# Designing a minibinder against ribosomal RNA large subunit methyltransferase H

Target sequence: MIRINLITVGKLKEKYWRDAAAEYSKRLGAFCKLEIVELNESRLSDSPSEKEIAAALENEAKAMKGYTDIKGAYNIAMCIEGKQLSSEKLSKKLSECGLNGFSTVNFIIGSSFGIAPEIKAKADLRLSMSEMTFPHQLARIMLLEQVYRAFQISANTRYHK

Starting binder: GEEENMSIEEIEEEIEDIELFMEFLEETMKRTDDPEDLKALAKMMKKAEEEREKLRRIRERKQ

Co-folded model of the target and the binder:
């Protein structure tokens, strides 16, 4: 089974978010080894400066290095400027990762301030779910659904319409 | 609970997030025809509805 790491910043604050993530984690267990990695959220003022934001992003990038810099990892940075893929194309991408010798796929969701530029620049793929922004807790659930749907398409099930 | 310490503005923001989540679940259910997957999505929807109603009652008491 391929390993999927969902690398995120901060914890899910409400039980309904945690329950939704747990449901998707259970369902994804049929297809992959899923880990949801919750990096420590940086403490920032109400109106942080550009320097404060850059420092927070740099610390978050350092904290994820043990996942992103390992051999056999395919890194997908989630960002608005990324490429949009259909569910079918995402399914094909994940299948190709396995065939091309990647044992791990990292999906990286940043904080509300985004992802450090060096992480985005080094990523194997920059992926966008939408041109619109969503609450970060919802974005995490949306990504889990898209990954689940991608595996269902590969298994030739009727989940995807 | 912790919800009782929230400001009215914070409660309203959380209700908005719940409503976006419910919209997402509704759209996902339209694209899903497996009965077990639909059951899981419906369970998520019910939990979101319960939390929204709880917050609405707390907001009403804070008026």
């Amino acid at each position: 089974m391929i390993r999927i790491n969902l690398i995120t910043v901060g914890k899910l604050k409400e039980k309904y978010w945690r329950d939704a993530a747990a449901e998707y984690s259970k369902r994804l267990g049929a297809f992959c080894k899923l880990e949801i990695v919750e990096l420590n959220e940086s403490r920032l003022s109400d109106s942080p400066s550009e320097k404060e934001i850059a420092a927070a992003l740099e610390n978050e990038a350092k904290a994820m290095k043990g996942y992103t810099d390992i051999k056999g990892a395919y890194n997908i940075a989630m960002c608005i400027e990324g490429k949009q893929l259909s569910s079918e194309k995402l399914s094909k991408k994940l299948s190709e990762c396995g065939l091309n010798g990647f044992s791990t796929v990292n999906f990286i969701i940043g904080s509300s301030f985004g992802i450090a530029p060096e992480i985005k620049a080094k990523a194997d793929l920059r992926l966008s779910m939408s041109e619109m922004t969503f609450p970060h807790q919802l974005a995490r659930i949306m990504l889990l659904e898209q990954v689940y749907r991608a595996f269902q398409i590969s298994a030739n099930t009727r989940y995807h319409k | 609970g912790e919800e009782e310490n929230m400001s009215i503005e914070e409660i309203e923001e959380e209700i908005e997030d719940i409503e976006l989540f419910m919209e997402f679940l509704e759209e996902t259910m339209k694209r899903t025809d497996d009965p077990e997957d639909l059951k899981a999505l419906a369970k998520m929807m019910k939990k979101a509805e319960e939390e929204r109603e709880k917050l609405r009652r707390i907001r009403e008491r804070k008026q």

All complexes described here are computer models, and the binding outcomes are predictions drawn from them rather than measurements.

## The first helix and its neighbours

Carrying L20N, R31K and E51D, the binder is predicted to bind far more weakly than the starting design, which remains the baseline. Originally, L20 rests against target P135, R31 lies against target R149 with a backbone hydrogen bond, and E51 meets target Y16. The variant has no reliable modelled placement, so its contacts are unknown. Putting polar asparagine beside a proline ring is one plausible cost.

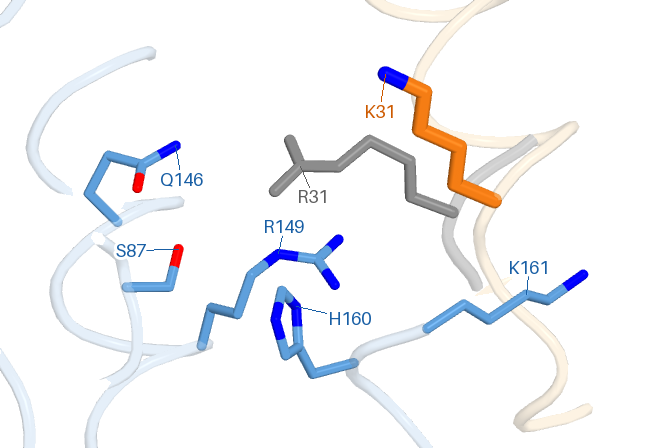
R31K is superimposed on the baseline pose near target R149, H160 and K161, with the old side chain gray, the new one orange and target residues blue. Dashes in these pictures mark polar contacts in a single prediction; the text goes by what most predictions agree on, which may be fewer bonds.

The combination of E14L, I18V and E51I yields a far looser predicted binder. All three original side chains touch target Y16, and binder E14 hydrogen-bonds to it. Leucine cannot supply that side-chain bond, but the docking is too uncertain to show what goes wrong.

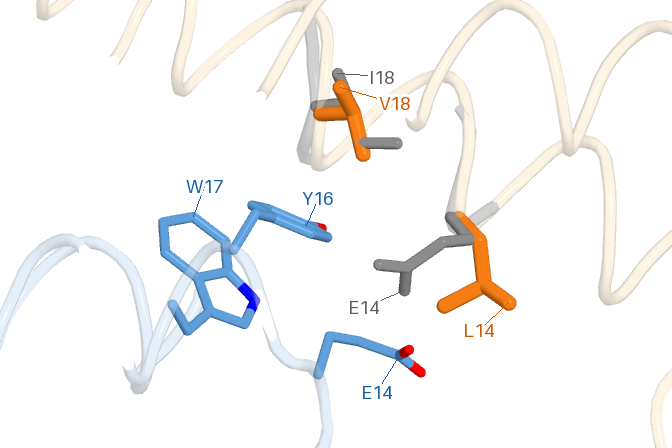
E14L and I18V are overlaid on the baseline pose beside target E14, Y16 and W17.

F21I with T32V makes predicted binding much weaker. In the baseline, F21 sits among target Y16, W17, A20 and L138, while loop residue T32 hydrogen-bonds to target R149. No dependable complex emerges, and the loss of either the aromatic ring or the hydroxyl could be responsible.

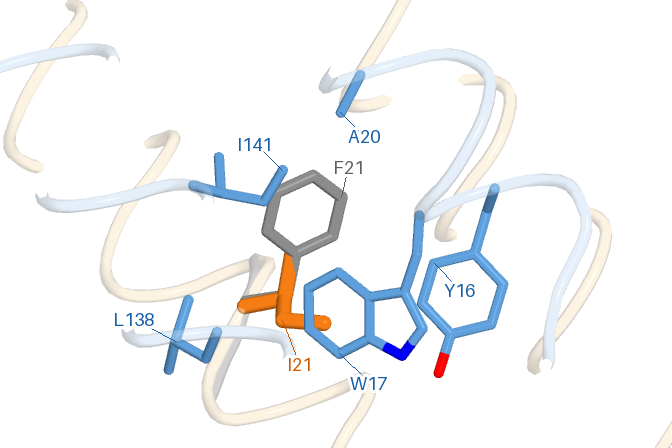
F21I is placed on the baseline pose among target Y16, W17, A20 and L138.

For the D17E, F21L and R31E variant, the computed result is a large loss relative to the baseline. Binder position 17 still touches target P135, and leucine at 21 keeps target Y16, W17 and L138 but misses A20. E31 removes the like-charge pairing with target R149 and keeps the backbone bond, though it no longer lies against that residue. These modest changes do not readily explain so large a drop.

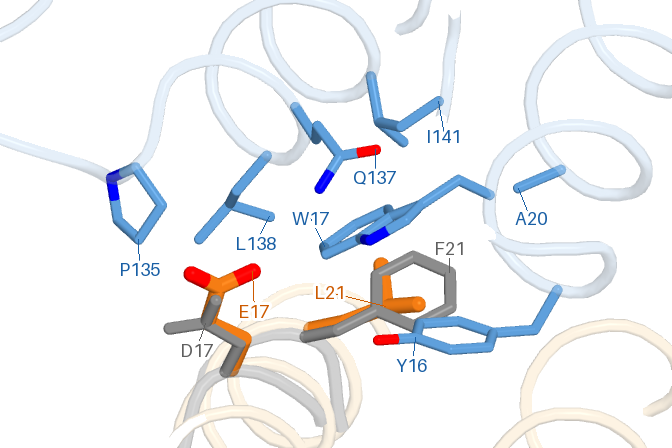
F21L and D17E are shown with target Y16, W17, A20, P135 and L138.

With E14S and L20F installed, the binder is expected to be inferior. The short serine only grazes target E14 and Y16, giving up the glutamate's packing and its hydrogen bond to Y16. F20 meets target P135 as leucine did, so its added bulk finds no new partner.

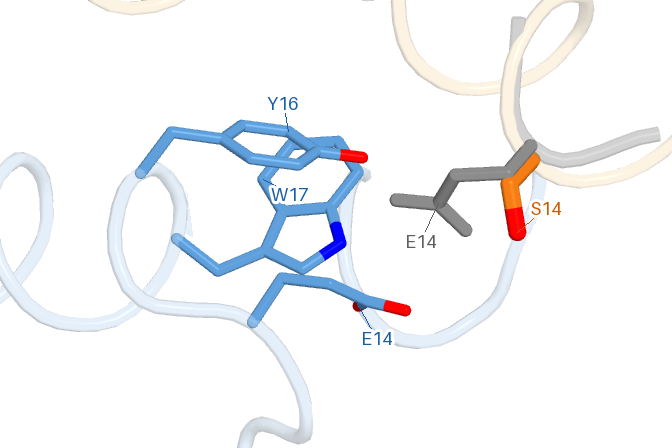
E14S appears beside target E14, Y16 and W17.

Set against the baseline, the L20M and F21Y variant has inferior predicted binding. Methionine extends position 20's reach from target P135 to F134 and L138, while tyrosine keeps target Y16, W17 and L138 but loses A20. The added hydroxyl may suit this largely nonpolar patch poorly, although the methionine cannot be excluded as the cause.

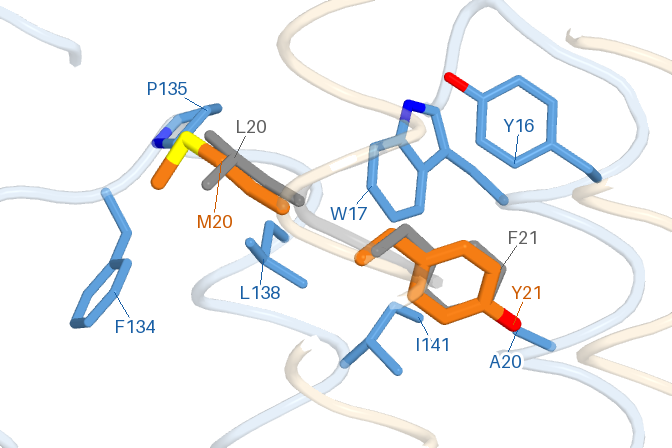
F21Y and L20M are shown with target Y16, W17, F134, P135 and L138.

## Both helices and the target face around R27

Carrying D17N, E36S and K47N, the binder is improved in predicted binding and becomes the new baseline. Position 17 stays against target P135, now without a charge. On the second helix, E36 has no persistent partner, whereas S36 hydrogen-bonds to target R27 through both side chain and backbone. N47 gives up lysine's salt bridge to target D19 but also escapes its proximity to positively charged target K15. The new bonds to R27 are a plausible source of the gain, though no substitution is tested alone.

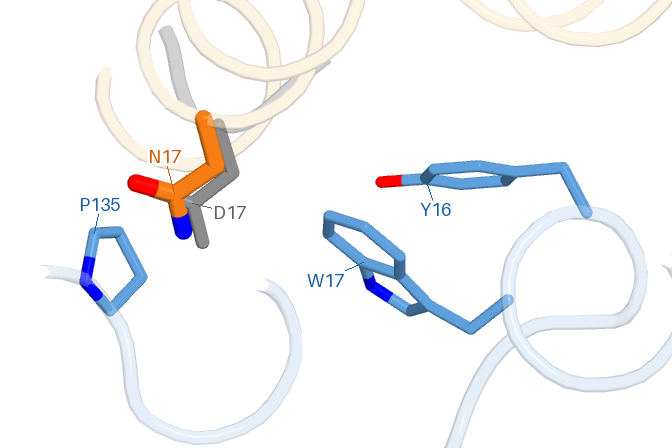
D17N is shown near target Y16, W17 and P135.

The I18V and D37Y variant is a tighter predicted binder still, and replaces the baseline. Valine preserves the contact with target Y16. D37 forms a salt bridge with target R27 and a hydrogen bond with target Y148; Y37 instead lies against target Y24, R27 and Y148 and hydrogen-bonds to Y24. A ring with a polar tip seems well matched to these aromatic and arginine side chains. Elsewhere, binder F21 regains target A20, lost with the preceding variant, but releases L138, and binder F24 gains target I141.

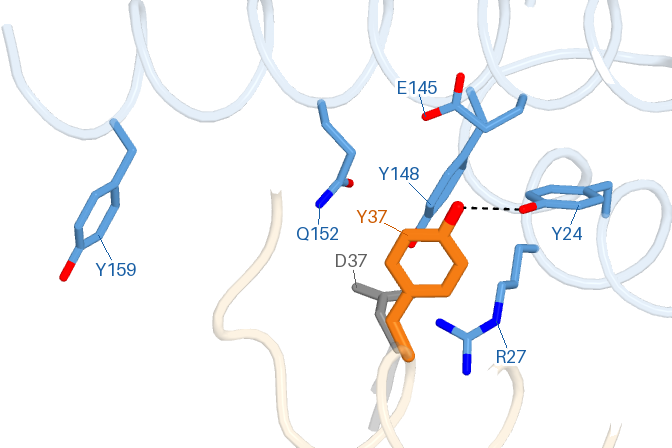
D37Y is shown among target Y24, R27, Y148 and Y159.

## The central contacts and the periphery

M6Y with T28L makes predicted binding essentially no different, so the baseline stays. M6, in the N-terminal loop, has no lasting contact, and tyrosine there only brushes target E14. L28 meets target E145 just as threonine does, and a larger nonpolar group may have little to gain beside a carboxylate.

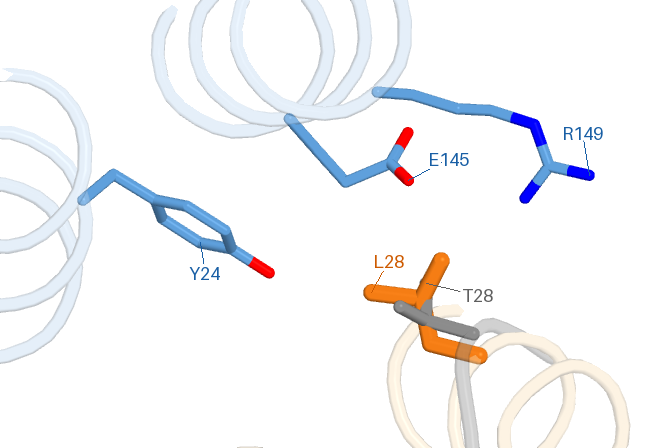
T28L is shown with target Y24, E145 and R149.

For N17A, F21R and F24I together, the predicted result is a large loss. In the baseline, N17 touches target P135, F21 covers target Y16, W17 and A20, and F24 spans target L138, I141, M142 and E145. The variant cannot be positioned with confidence. Introducing a charge at one largely nonpolar site while shrinking the side chain at the next probably undermines the centre of the interface.

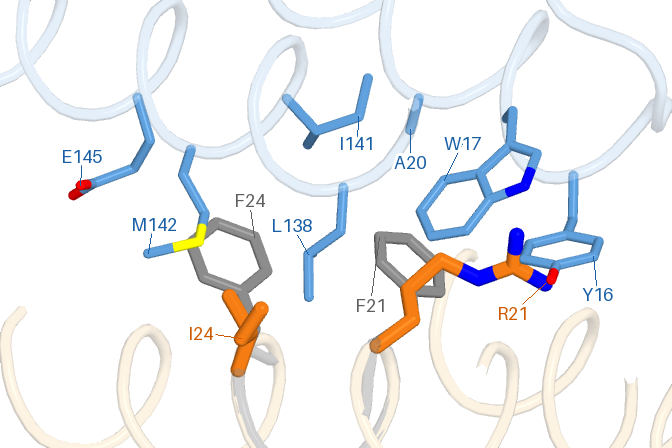
F24I and F21R are laid onto the baseline pose near target Y16, W17, L138, I141 and M142.

With E9P, T28L and K30A installed, the binder is expected to be about equivalent, and the baseline is kept. Positions 9 and 30 have no stable target partner before or after. L28 again touches target E145, and as in the previous L28 variant, binder F24 loses target I141 and binder R31 loses its backbone bond to target R149, with no evident net cost.

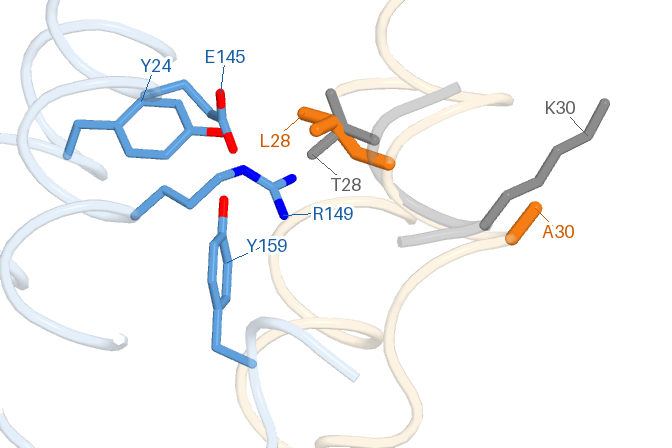
T28L and K30A are shown with target Y24, E145, R149 and Y159.

Compared with the baseline, the V18P, L20Y and F21K variant has far inferior predicted binding. The original residues cover target Y16, P135 and the patch around W17, but the new contacts cannot be reliably modelled. Proline may distort the first helix, and lysine brings a charge to the site the phenyl ring occupies.

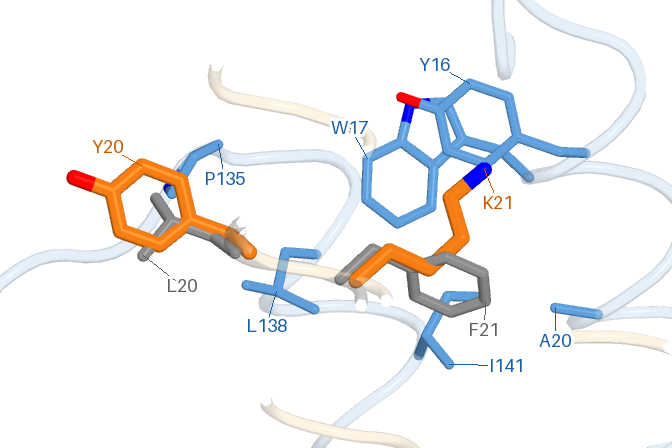
F21K and L20Y are overlaid on the baseline pose near target Y16, W17, A20 and P135.

Carrying M6Y, T28L and K43R, the binder is about unchanged in predicted binding and is not adopted. Y6 and L28 behave as before, while R43 forms a salt bridge with target E23 that lysine does not. Since M6Y and T28L are also neutral without it, this bridge appears to add little, perhaps because water competes for both charges.

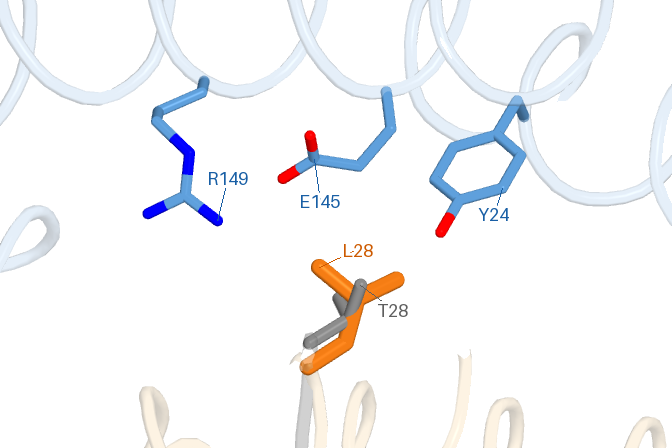
T28L is shown beside target Y24, E145 and R149.

The M6Y and L55Q variant is predicted to bind about as tightly as the baseline, which is retained. Neither position holds a contact with the target before or after substitution, consistent with both lying outside the working interface.

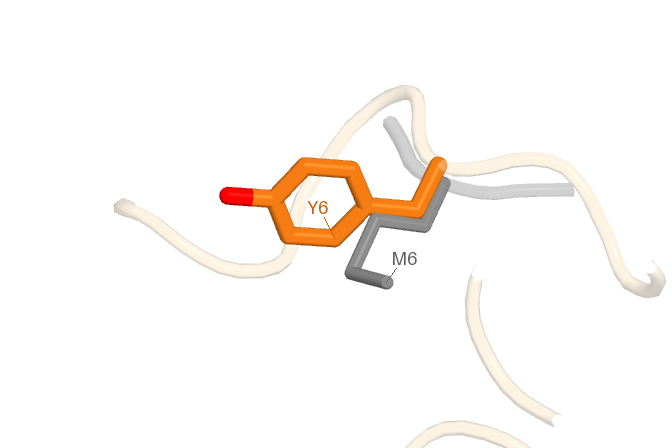
M6Y is shown with no target residue close enough to be drawn.

## The target patch from E14 to A20

E3Y with E14A makes no appreciable difference to predicted binding, and the baseline stands. Both binder glutamates lie near the like-charged target E14. Y3 now rests against that residue, and A14 scarcely reaches target Y16. Removing the charges brings no net benefit, suggesting that repulsion at this target loop is mild.

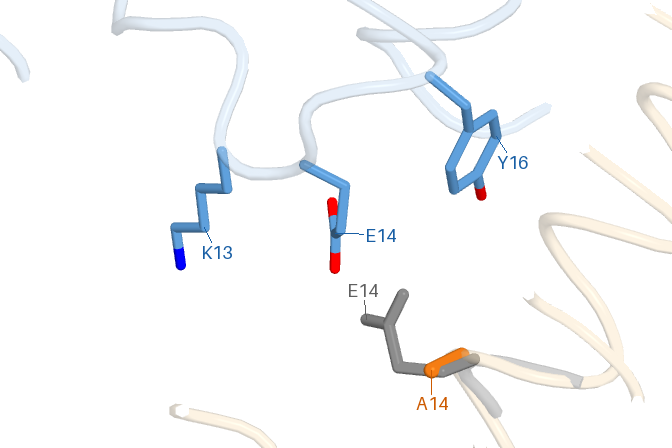
E14A is shown near target K13, E14 and Y16.

For V18S, F21N and T28H, the computed result is a large loss relative to the baseline. V18 and F21 normally share target Y16, and T28 meets target E145. No trustworthy arrangement is obtained, but small polar residues at 18 and 21 would be expected to cover the target's aromatic rings poorly.

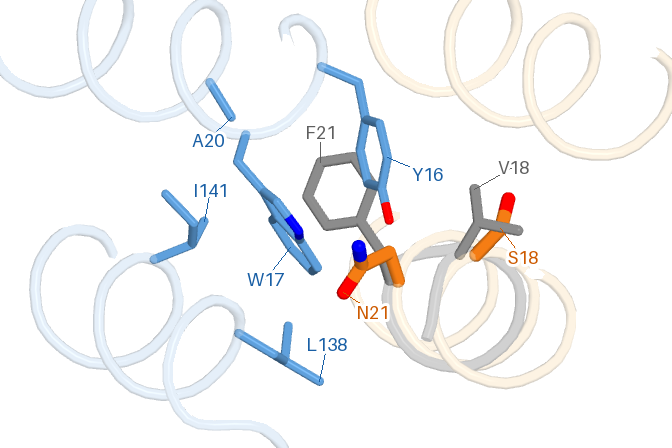
F21N and V18S are superimposed on the baseline pose near target Y16, W17 and A20.

With E14D, F21V and R31H installed, the binder is predicted to be far inferior. D14 remains close to the like-charged target E14, valine keeps target Y16 and W17 but misses A20, and histidine largely withdraws from target R149. The smaller side chain at 21 may fill its site poorly, though the loss at 31 could also contribute.

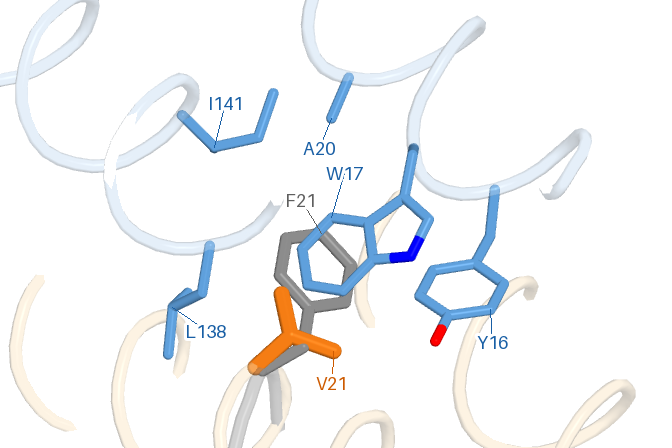
F21V is shown among target Y16, W17, A20, L138 and I141.

## The resulting interface

The best design carries D17N, I18V, E36S, D37Y and K47N. Its interface is modelled with confidence, and its predicted binding is far better than that of the starting design.

Final binder: GEEENMSIEEIEEEIENVELFMEFLEETMKRTDDPSYLKALAKMMKNAEEEREKLRRIRERKQ

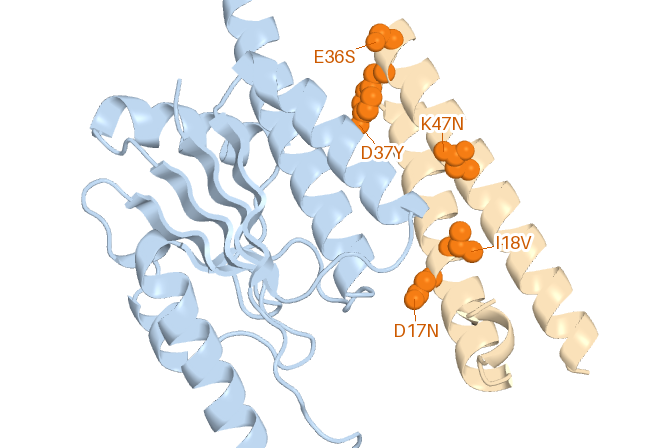
The whole final complex is shown with the target pale blue, the binder pale orange and the side chains that differ from the start as orange spheres.

The predictions favor a first helix that presents phenylalanine at 21 to target Y16, W17 and A20, and another at 24 to target L138, I141 and M142. Every variant replacing F21 fares worse, although each also carries other substitutions, and F24 is changed only alongside it. Around these, the best design keeps aliphatic side chains at 18 and 20, a neutral asparagine at 17 and arginine at 31.

On the second helix, the predictions favor serine at 36 to hydrogen-bond with target R27, and tyrosine at 37 to lie among target Y24, R27 and Y148, each introduced with other changes. Binder A40 and M44 maintain contact around target E23, while positions 3, 6, 9, 28, 30, 43 and 55 appear tolerant of the substitutions tried.

The models argue against small, polar or charged residues at 21, and against giving up the packing of R31 on target R149. They show little reward for adding a salt bridge to target E23 or removing like charges near target E14. This target appears chiefly to want close aromatic and nonpolar packing, supported by well-placed hydrogen bonds.